Target, a type II toxin-antitoxin system RelE/ParE family toxin from Flavobacteriales: MIEGNNPSYDIIWDHSAKEDLRLIFEFNKSKFSNEFAQKINIEIYEVVGNIVFLKQWQKDEILGEPYRRIVVRHYKVIYRISDNKTIRILMVFDVRQDPSKYKLE

Starting minibinder: SERERRRRETVRRVRRALDEVEATIAEGRRRLPADAFEELRDSAADDLADIRELLEAFEASDDDSAAEPLVKFARFGLSEVRAIYREAQQ

Folding the sequences together gives this model.
């Protein structure tokens, strides 16, 4: 891991995004196993934790500005950058679900 | 064995992160207004529960490949709780 990012940004998860992760965990645990569900959630957290090191915060093509996205496996993580140097994690969406559910309210 | 030593070190690192989260909560109780502290506590409780559940699964499993991700996950949780505390001070 290359360090040297300046300025340093904080990552804060909105409650709804944490709820998304909990539902993803329960689904994967129920369908596959506890061990698989844990591996998936850890991987999502690891990818999210590395957002601050990306050179480019990719715009989400569907939701548009100001939303950014990063993909891990079949999940899309939606985030935005706040004025106080905080990256807020807004949603974790399983792209295999009904596309009409891909929205922020 | 060397494997057992590595697994114990993983557990120790995760538990140290848990202790640091608890220390942040304790500082928040002392220094934040009641509403801000309650928000910090509720957010930290989610992180603590997640980290503890994953640590428990690691300890019950023979899958050593989860060790590094688990330590990173614990550190990300701690970093988030500290970020919430910093925001609450503003």
């Amino acid at each position: 891991m290359i360090e040297g990012n300046n300025p340093s940004y904080d990552i804060i998860w909105d409650h709804s995004a944490k709820e998304d992760l909990r539902l993803i965990f329960e689904f994967n645990k129920s369908k596959f196993s506890n061990e698989f569900a844990q591996k998936i959630n850890i991987e999502i957290y690891e990818v999210v934790g590395n957002i601050v090191f990306l050179k480019q915060w990719q715009k989400d093509e569907i939701l548009g500005e100001p939303y950014r996205r990063i993909v891990v496996r079949h999940y899309k993580v939606i985030y935005r950058i706040s004025d106080n140097k905080t990256i807020r994690i807004l949603m974790v969406f399983d792209v295999r679900q009904d596309p009409s559910k891909y929205k922020l309210e | 064995s060397e494997r057992e030593r590595r697994r114990r070190e993983t557990v120790r690192r995760v538990r140290r992160a848990l202790d640091e989260v608890e220390a942040t909560i304790a500082e928040g109780r002392r220094r934040l207004p009641a509403d801000a502290f309650e928000e910090l506590r509720d957010s930290a409780a989610d992180d603590l529960a997640d980290i503890r559940e994953l640590l428990e699964a690691f300890e019950a499993s023979d899958d050593d490949s989860a060790a590094e991700p688990l330590v990173k996950f614990a550190r990300f949780g701690l970093s988030e709780v500290r970020a919430i505390y910093r925001e609450a001070q503003q």

All structures and changes in binding described here are computed predictions, and none has been checked by experiment.

## Variant 1: R86->K

Q: What does R86->K, exchanging one positive side chain for another in the binder's helix 3, do?

A: Predicted binding is weaker. R86 forms a salt bridge with target D10, whereas the variant cannot be placed reliably on the target. Charge alone seems insufficient: arginine's longer reach and broad guanidinium group may suit that aspartate better.

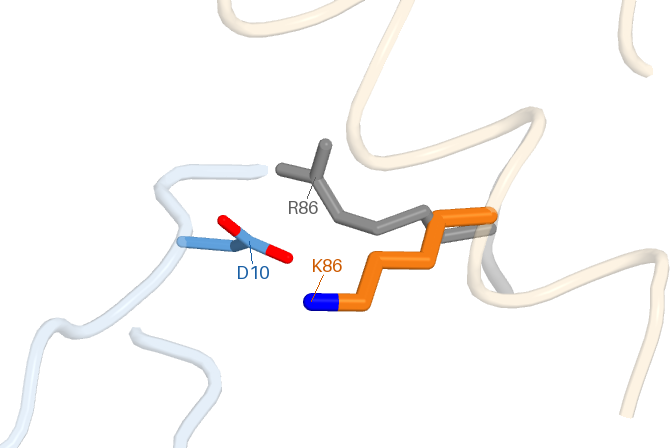
R86->K near target D10, overlaid on the parent's pose, with the old side chain gray, the new one orange and target residues blue. Each close-up shows one of several predicted models, with close polar atoms joined by dashes; the text goes by what most predictions agree on, which may be fewer bonds.

## Variant 2: D47->E/L54->G/I84->L

Q: How does the binder fare with D47->E/L54->G/I84->L, spanning helices 2 and 3?

A: It ranks worse. In the parent sequence, D47 pairs with target K18, L54 rests against target Q38, and I84 against target I12. The variant's binding mode is uncertain. Glycine removes a side chain and tends to loosen helices, but the other mutations could also be responsible.

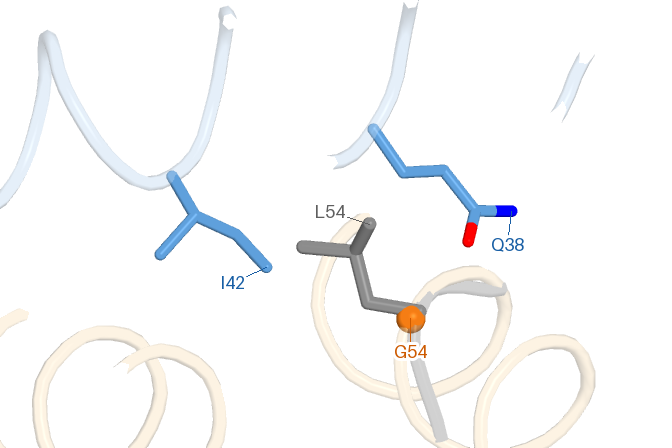
L54->G overlaid on the parent's pose, beside target Q38 and I42.

## Variant 3: E80->Q

Q: What follows from E80->Q, which turns an acid in helix 3 into an amide?

A: Predicted binding is much stronger, and this becomes the parent sequence. E80 hydrogen-bonds to the backbone of target W13, packs against that residue and forms a salt bridge with target K18. Q80 retains just the hydrogen bond in this model, and binder L54 loses its packing on target Q38.

Lost contacts hardly explain a gain. Possibly a neutral amide, which can both donate and accept hydrogen bonds, is easier to bury against the target's strand than a charge.

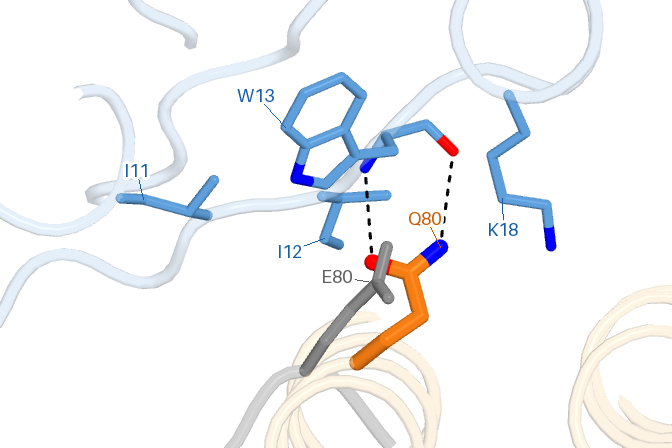
E80->Q with target I11, I12, W13 and K18.

## Variant 4: A66->Q

Q: Does A66->Q, a longer polar side chain early in helix 3, make a difference?

A: Predicted binding is essentially unchanged, so the mutation is not kept. A66 only grazes target Q38, while Q66 hydrogen-bonds to it. Meanwhile, binder E87 loses its hydrogen bond to target N84. The two changes may offset each other, or the new bond may be worth little.

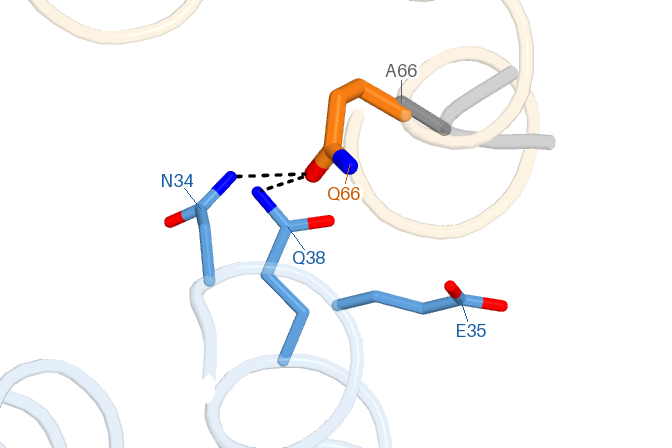
A66->Q with target N34, E35 and Q38.

## Variant 5: L54->K/S79->A

Q: What is the effect of L54->K/S79->A, in helices 2 and 3?

A: The pair is predicted to strengthen binding, and both are carried forward. L54 was by now scarcely in contact with target Q38; K54 lies against target F25, an aromatic surface that can suit lysine's long carbon chain. Binder P69 also gains packing on target Q38. Neither residue at position 79 contacts the target consistently, though alanine may stabilize the helix. Either mutation could account for the gain.

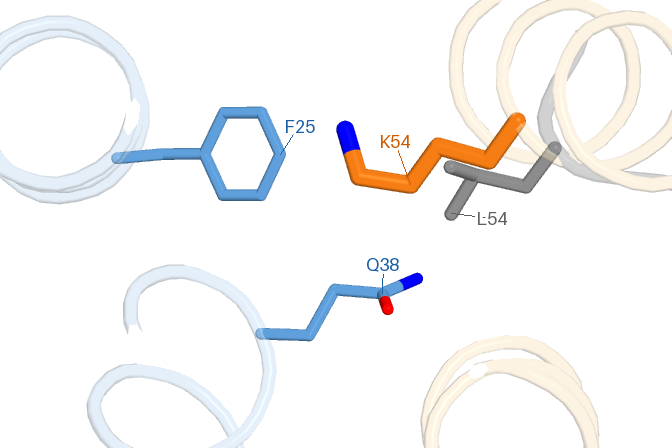
L54->K with target F25 and Q38.

## Variant 6: S65->R/Q80->F

Q: Where does S65->R/Q80->F, enlarging two side chains in helix 3, leave the design?

A: It scores far below the parent sequence. S65 merely brushes target E35, but Q80, in the current parent, packs against target I12 and W13 and hydrogen-bonds to the W13 backbone. No dependable complex emerges for the variant. Phenylalanine's side chain cannot make that bond, a plausible cause, although R65 may contribute.

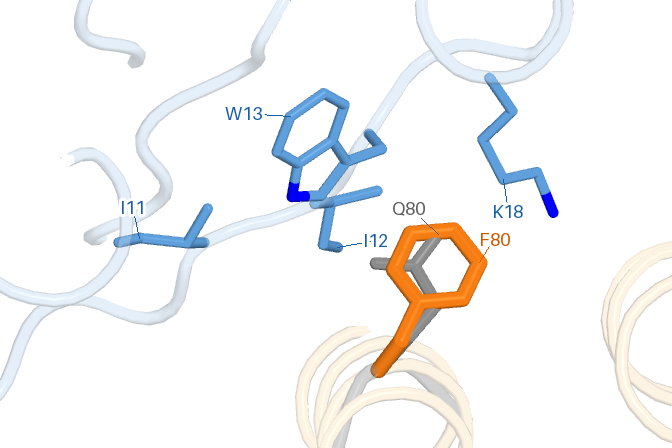
Q80->F overlaid on the parent's pose, with target I11, I12, W13 and K18.

## Variant 7: E38->R/S43->D/G77->L

Q: What comes of E38->R/S43->D in helix 2 together with G77->L in helix 3?

A: The variant ranks better and becomes the parent sequence. S43 makes only glancing contact with target K18, whereas D43 forms a salt bridge and a backbone hydrogen bond with it. Binder positions 38 and 77 have no lasting target contact before or after. The new charge pair is an appealing explanation, but replacing glycine could also firm up helix 3, and no variant separates these effects.

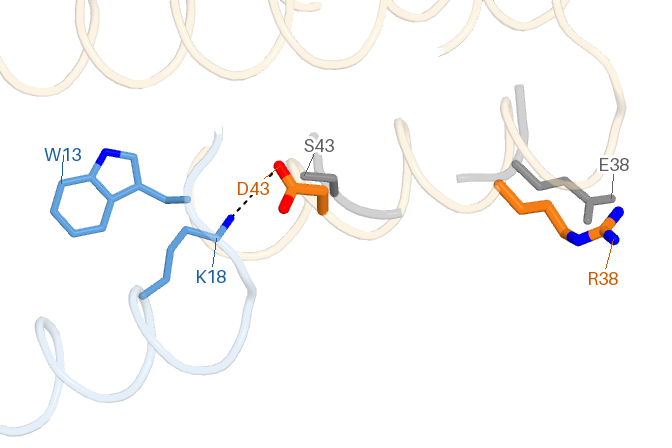
S43->D and E38->R, shown with target W13 and K18.

## Variant 8: R12->E/D64->T/A66->Q

Q: How does R12->E/D64->T/A66->Q, in helices 1 and 3, compare with the new parent?

A: It scores about level, and the parent sequence stays. Binder positions 12 and 64 make no regular contact with the target in either form. Q66 again adds a hydrogen bond to target Q38 that alanine lacks, and again no benefit shows, suggesting that this bond matters little.

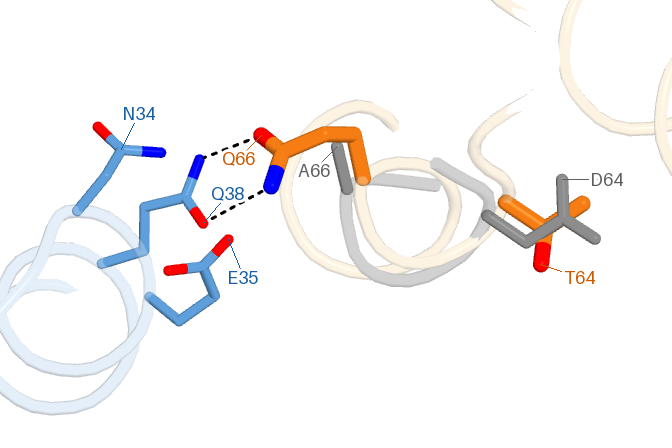
A66->Q and D64->T, shown with target N34, E35 and Q38.

## Variant 9: P69->I

Q: What happens with P69->I, which replaces a proline early in helix 3?

A: Predicted binding is far weaker. Isoleucine touches target Q38 and I42 just as proline does, but other contacts shift. Binder K72 gains packing on target E46, while binder F73 loses target N41 and binder Q80 loses its packing on target W13. Proline's compact, rigid ring may set how the helix sits on the target.

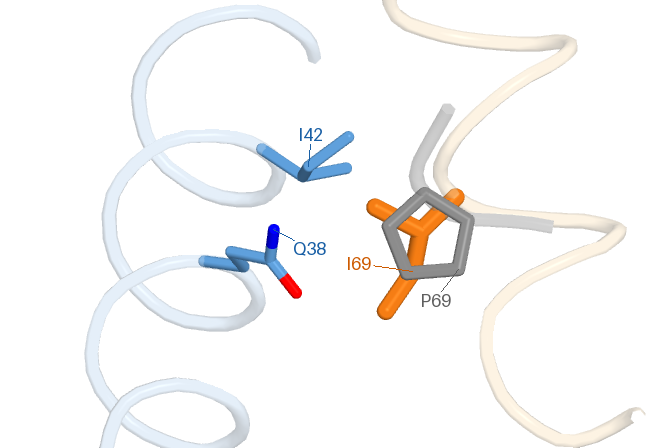
P69->I with target Q38 and I42.

## Variant 10: P69->T/K72->F

Q: What about P69->T/K72->F, about a turn apart in helix 3?

A: This variant ranks far worse. T69 still touches target Q38 and I42. K72 packs on target I42 and forms a salt bridge with target E46; F72 gives up that bridge and lies against target I42, Y45 and E46. Binder F73 loses target Q38 and N41, and binder F76 trades target I42 for W13.

As with I69, neighboring contacts are disturbed, consistent with a positioning role for proline. The lost charge pair may add to the cost.

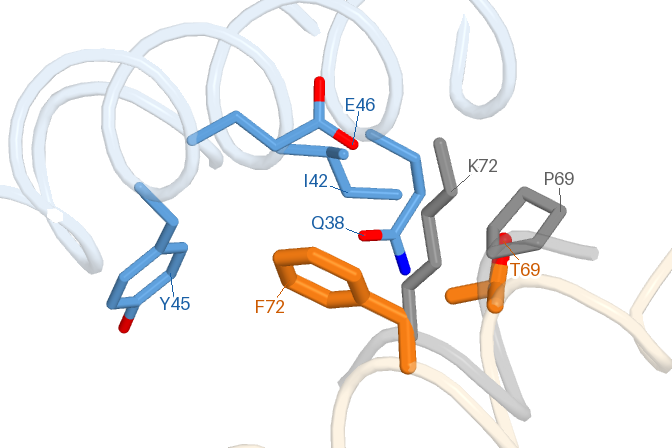
K72->F and P69->T with target Q38, I42, Y45 and E46.

## Variant 11: Q80->N/E87->K

Q: How does Q80->N/E87->K, a shorter amide and a charge reversal in helix 3, turn out?

A: It is predicted to weaken binding. N80 keeps the hydrogen bond and packing with target W13 but no longer reaches target I12. K87 still rests on I12, yet lacks glutamate's hydrogen bond to target N84 and salt bridge with target R88. Elsewhere, binder D47 gains a salt bridge with target R22, while binder D46 comes near the like-charged target E19. Either mutation could underlie the decline.

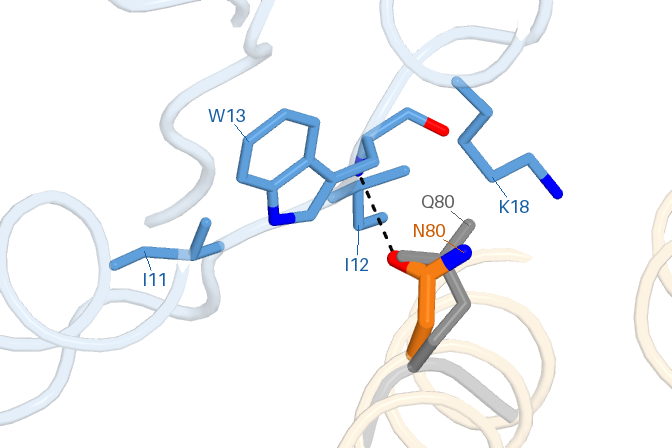
Q80->N with target I11, I12, W13 and K18.

## Variant 12: F76->Y/Q90->E

Q: What results from F76->Y/Q90->E, in helix 3 and at the C-terminus?

A: The variant scores below the parent sequence. F76 packs across target I42, Y45 and E46. Y76 hydrogen-bonds to E46 but keeps only the packing on Y45. Position 90 just skims target N84 either way. The site may prefer a nonpolar ring, though the added terminal charge is not tested separately.

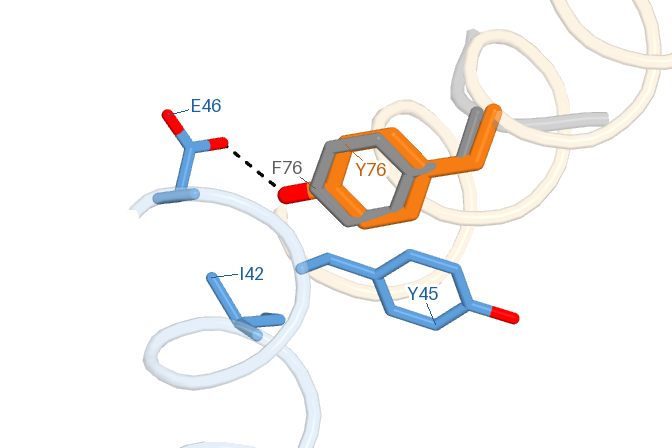
F76->Y with target I42, Y45 and E46.

## Variant 13: E87->Y

Q: What does E87->Y, an aromatic ring late in helix 3, bring?

A: Predicted binding is much weaker, and the variant has no trustworthy placement. E87 packs on target I12, hydrogen-bonds to target N84 and pairs with target R88. Tyrosine, like lysine earlier, lacks the negative charge that appears to suit this spot, and its bulk may fit poorly.

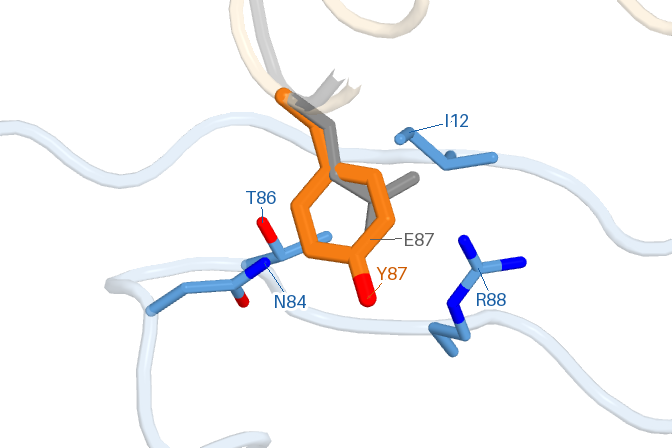
E87->Y overlaid on the parent's pose, with target I12, N84, T86 and R88.

## Variant 14: F76->D/E87->D

Q: How does helix 3 respond to two aspartates, F76->D/E87->D?

A: The design ranks far worse, with its position on the target left uncertain. D76 replaces the ring covering target I42, Y45 and E46 with a small acid that E46 could repel. D87 keeps glutamate's charge but may be too short for target N84 and R88. Their separate costs are unknown.

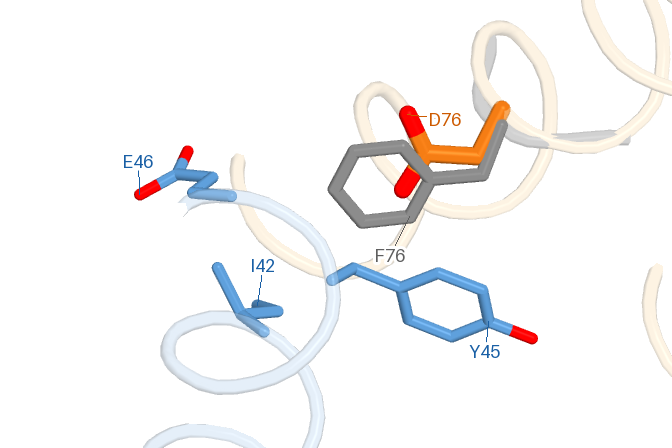
F76->D overlaid on the parent's pose, with target I42, Y45 and E46.

## Variant 15: A83->V

Q: What is the effect of A83->V, a slightly larger side chain in helix 3?

A: It is predicted to weaken binding greatly. A83 sits against target D10 and I12, and with valine no convincing complex is found. Helix and strand probably approach too closely here to admit anything much larger than a methyl group.

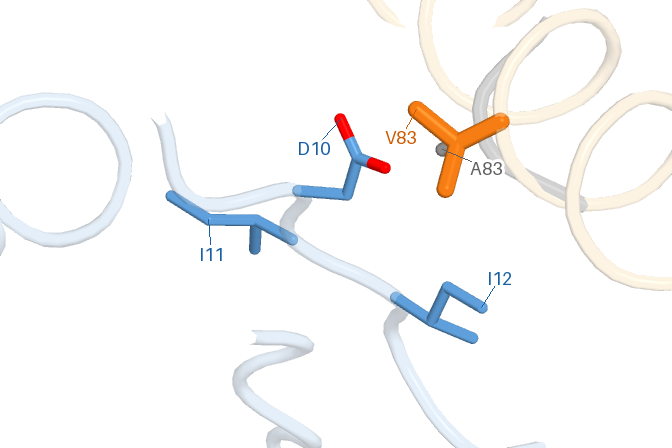
A83->V overlaid on the parent's pose, with target D10, I11 and I12.

## Variant 16: F73->Q/A83->K/R86->Q

Q: What follows from F73->Q/A83->K/R86->Q, all along helix 3?

A: The variant scores far below the parent sequence and cannot be positioned reliably. It removes the F73 ring that spans target Q38, N41, I42 and Y45, enlarges the alanine beside target D10 and I12, and neutralizes the arginine paired with D10. Single mutations at 83 and 86 already ranked worse, so the role of F73 cannot be isolated.

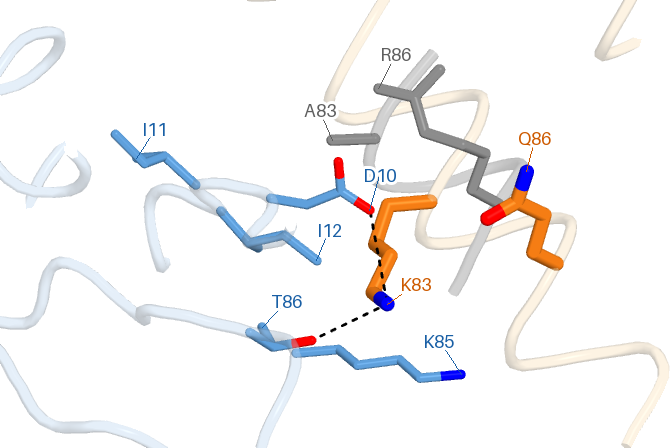
A83->K and R86->Q overlaid on the parent's pose, with target D10, I11, I12, K85 and T86.

## The resulting design

The best design is variant 7, carrying E38->R/S43->D/L54->K/G77->L/S79->A/E80->Q. It ranks far better than the start and has a confidently predicted interface.

Final sequence: SERERRRRETVRRVRRALDEVEATIAEGRRRLPADAFRELRDDAADDLADIREKLEAFEASDDDSAAEPLVKFARFLLAQVRAIYREAQQ

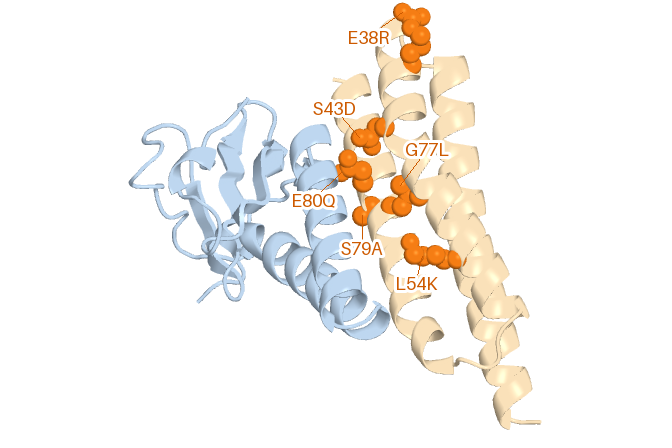
The final complex, with the target pale blue, the binder pale orange and side chains that differ from the start as orange spheres.

## What this target wants

The predictions favor a binder whose helix 3 spans a target helix and the neighboring strands. Against target Q38, N41, I42, Y45 and E46, they favor proline at binder position 69 and nonpolar rings at 73 and 76, with K72 pairing with E46. The evidence for 72, 73 and 76 comes from combined mutations.

Along the strands, the clearest gain comes from a neutral glutamine at binder position 80, hydrogen-bonded to the backbone of target W13. The models also favor a small alanine at 83 and retain I84, both against target I12, with arginine at 86 for target D10 and glutamate at 87 for target N84 and R88. From helix 2, the best design offers D43 and D47 to target K18.

The predictions argue against replacing P69, adding bulk at 83, putting an acid or a ring at 80, making 76 polar, or exchanging R86 or E87, even for a residue of the same charge. An extra hydrogen bond to target Q38 brings no predicted gain.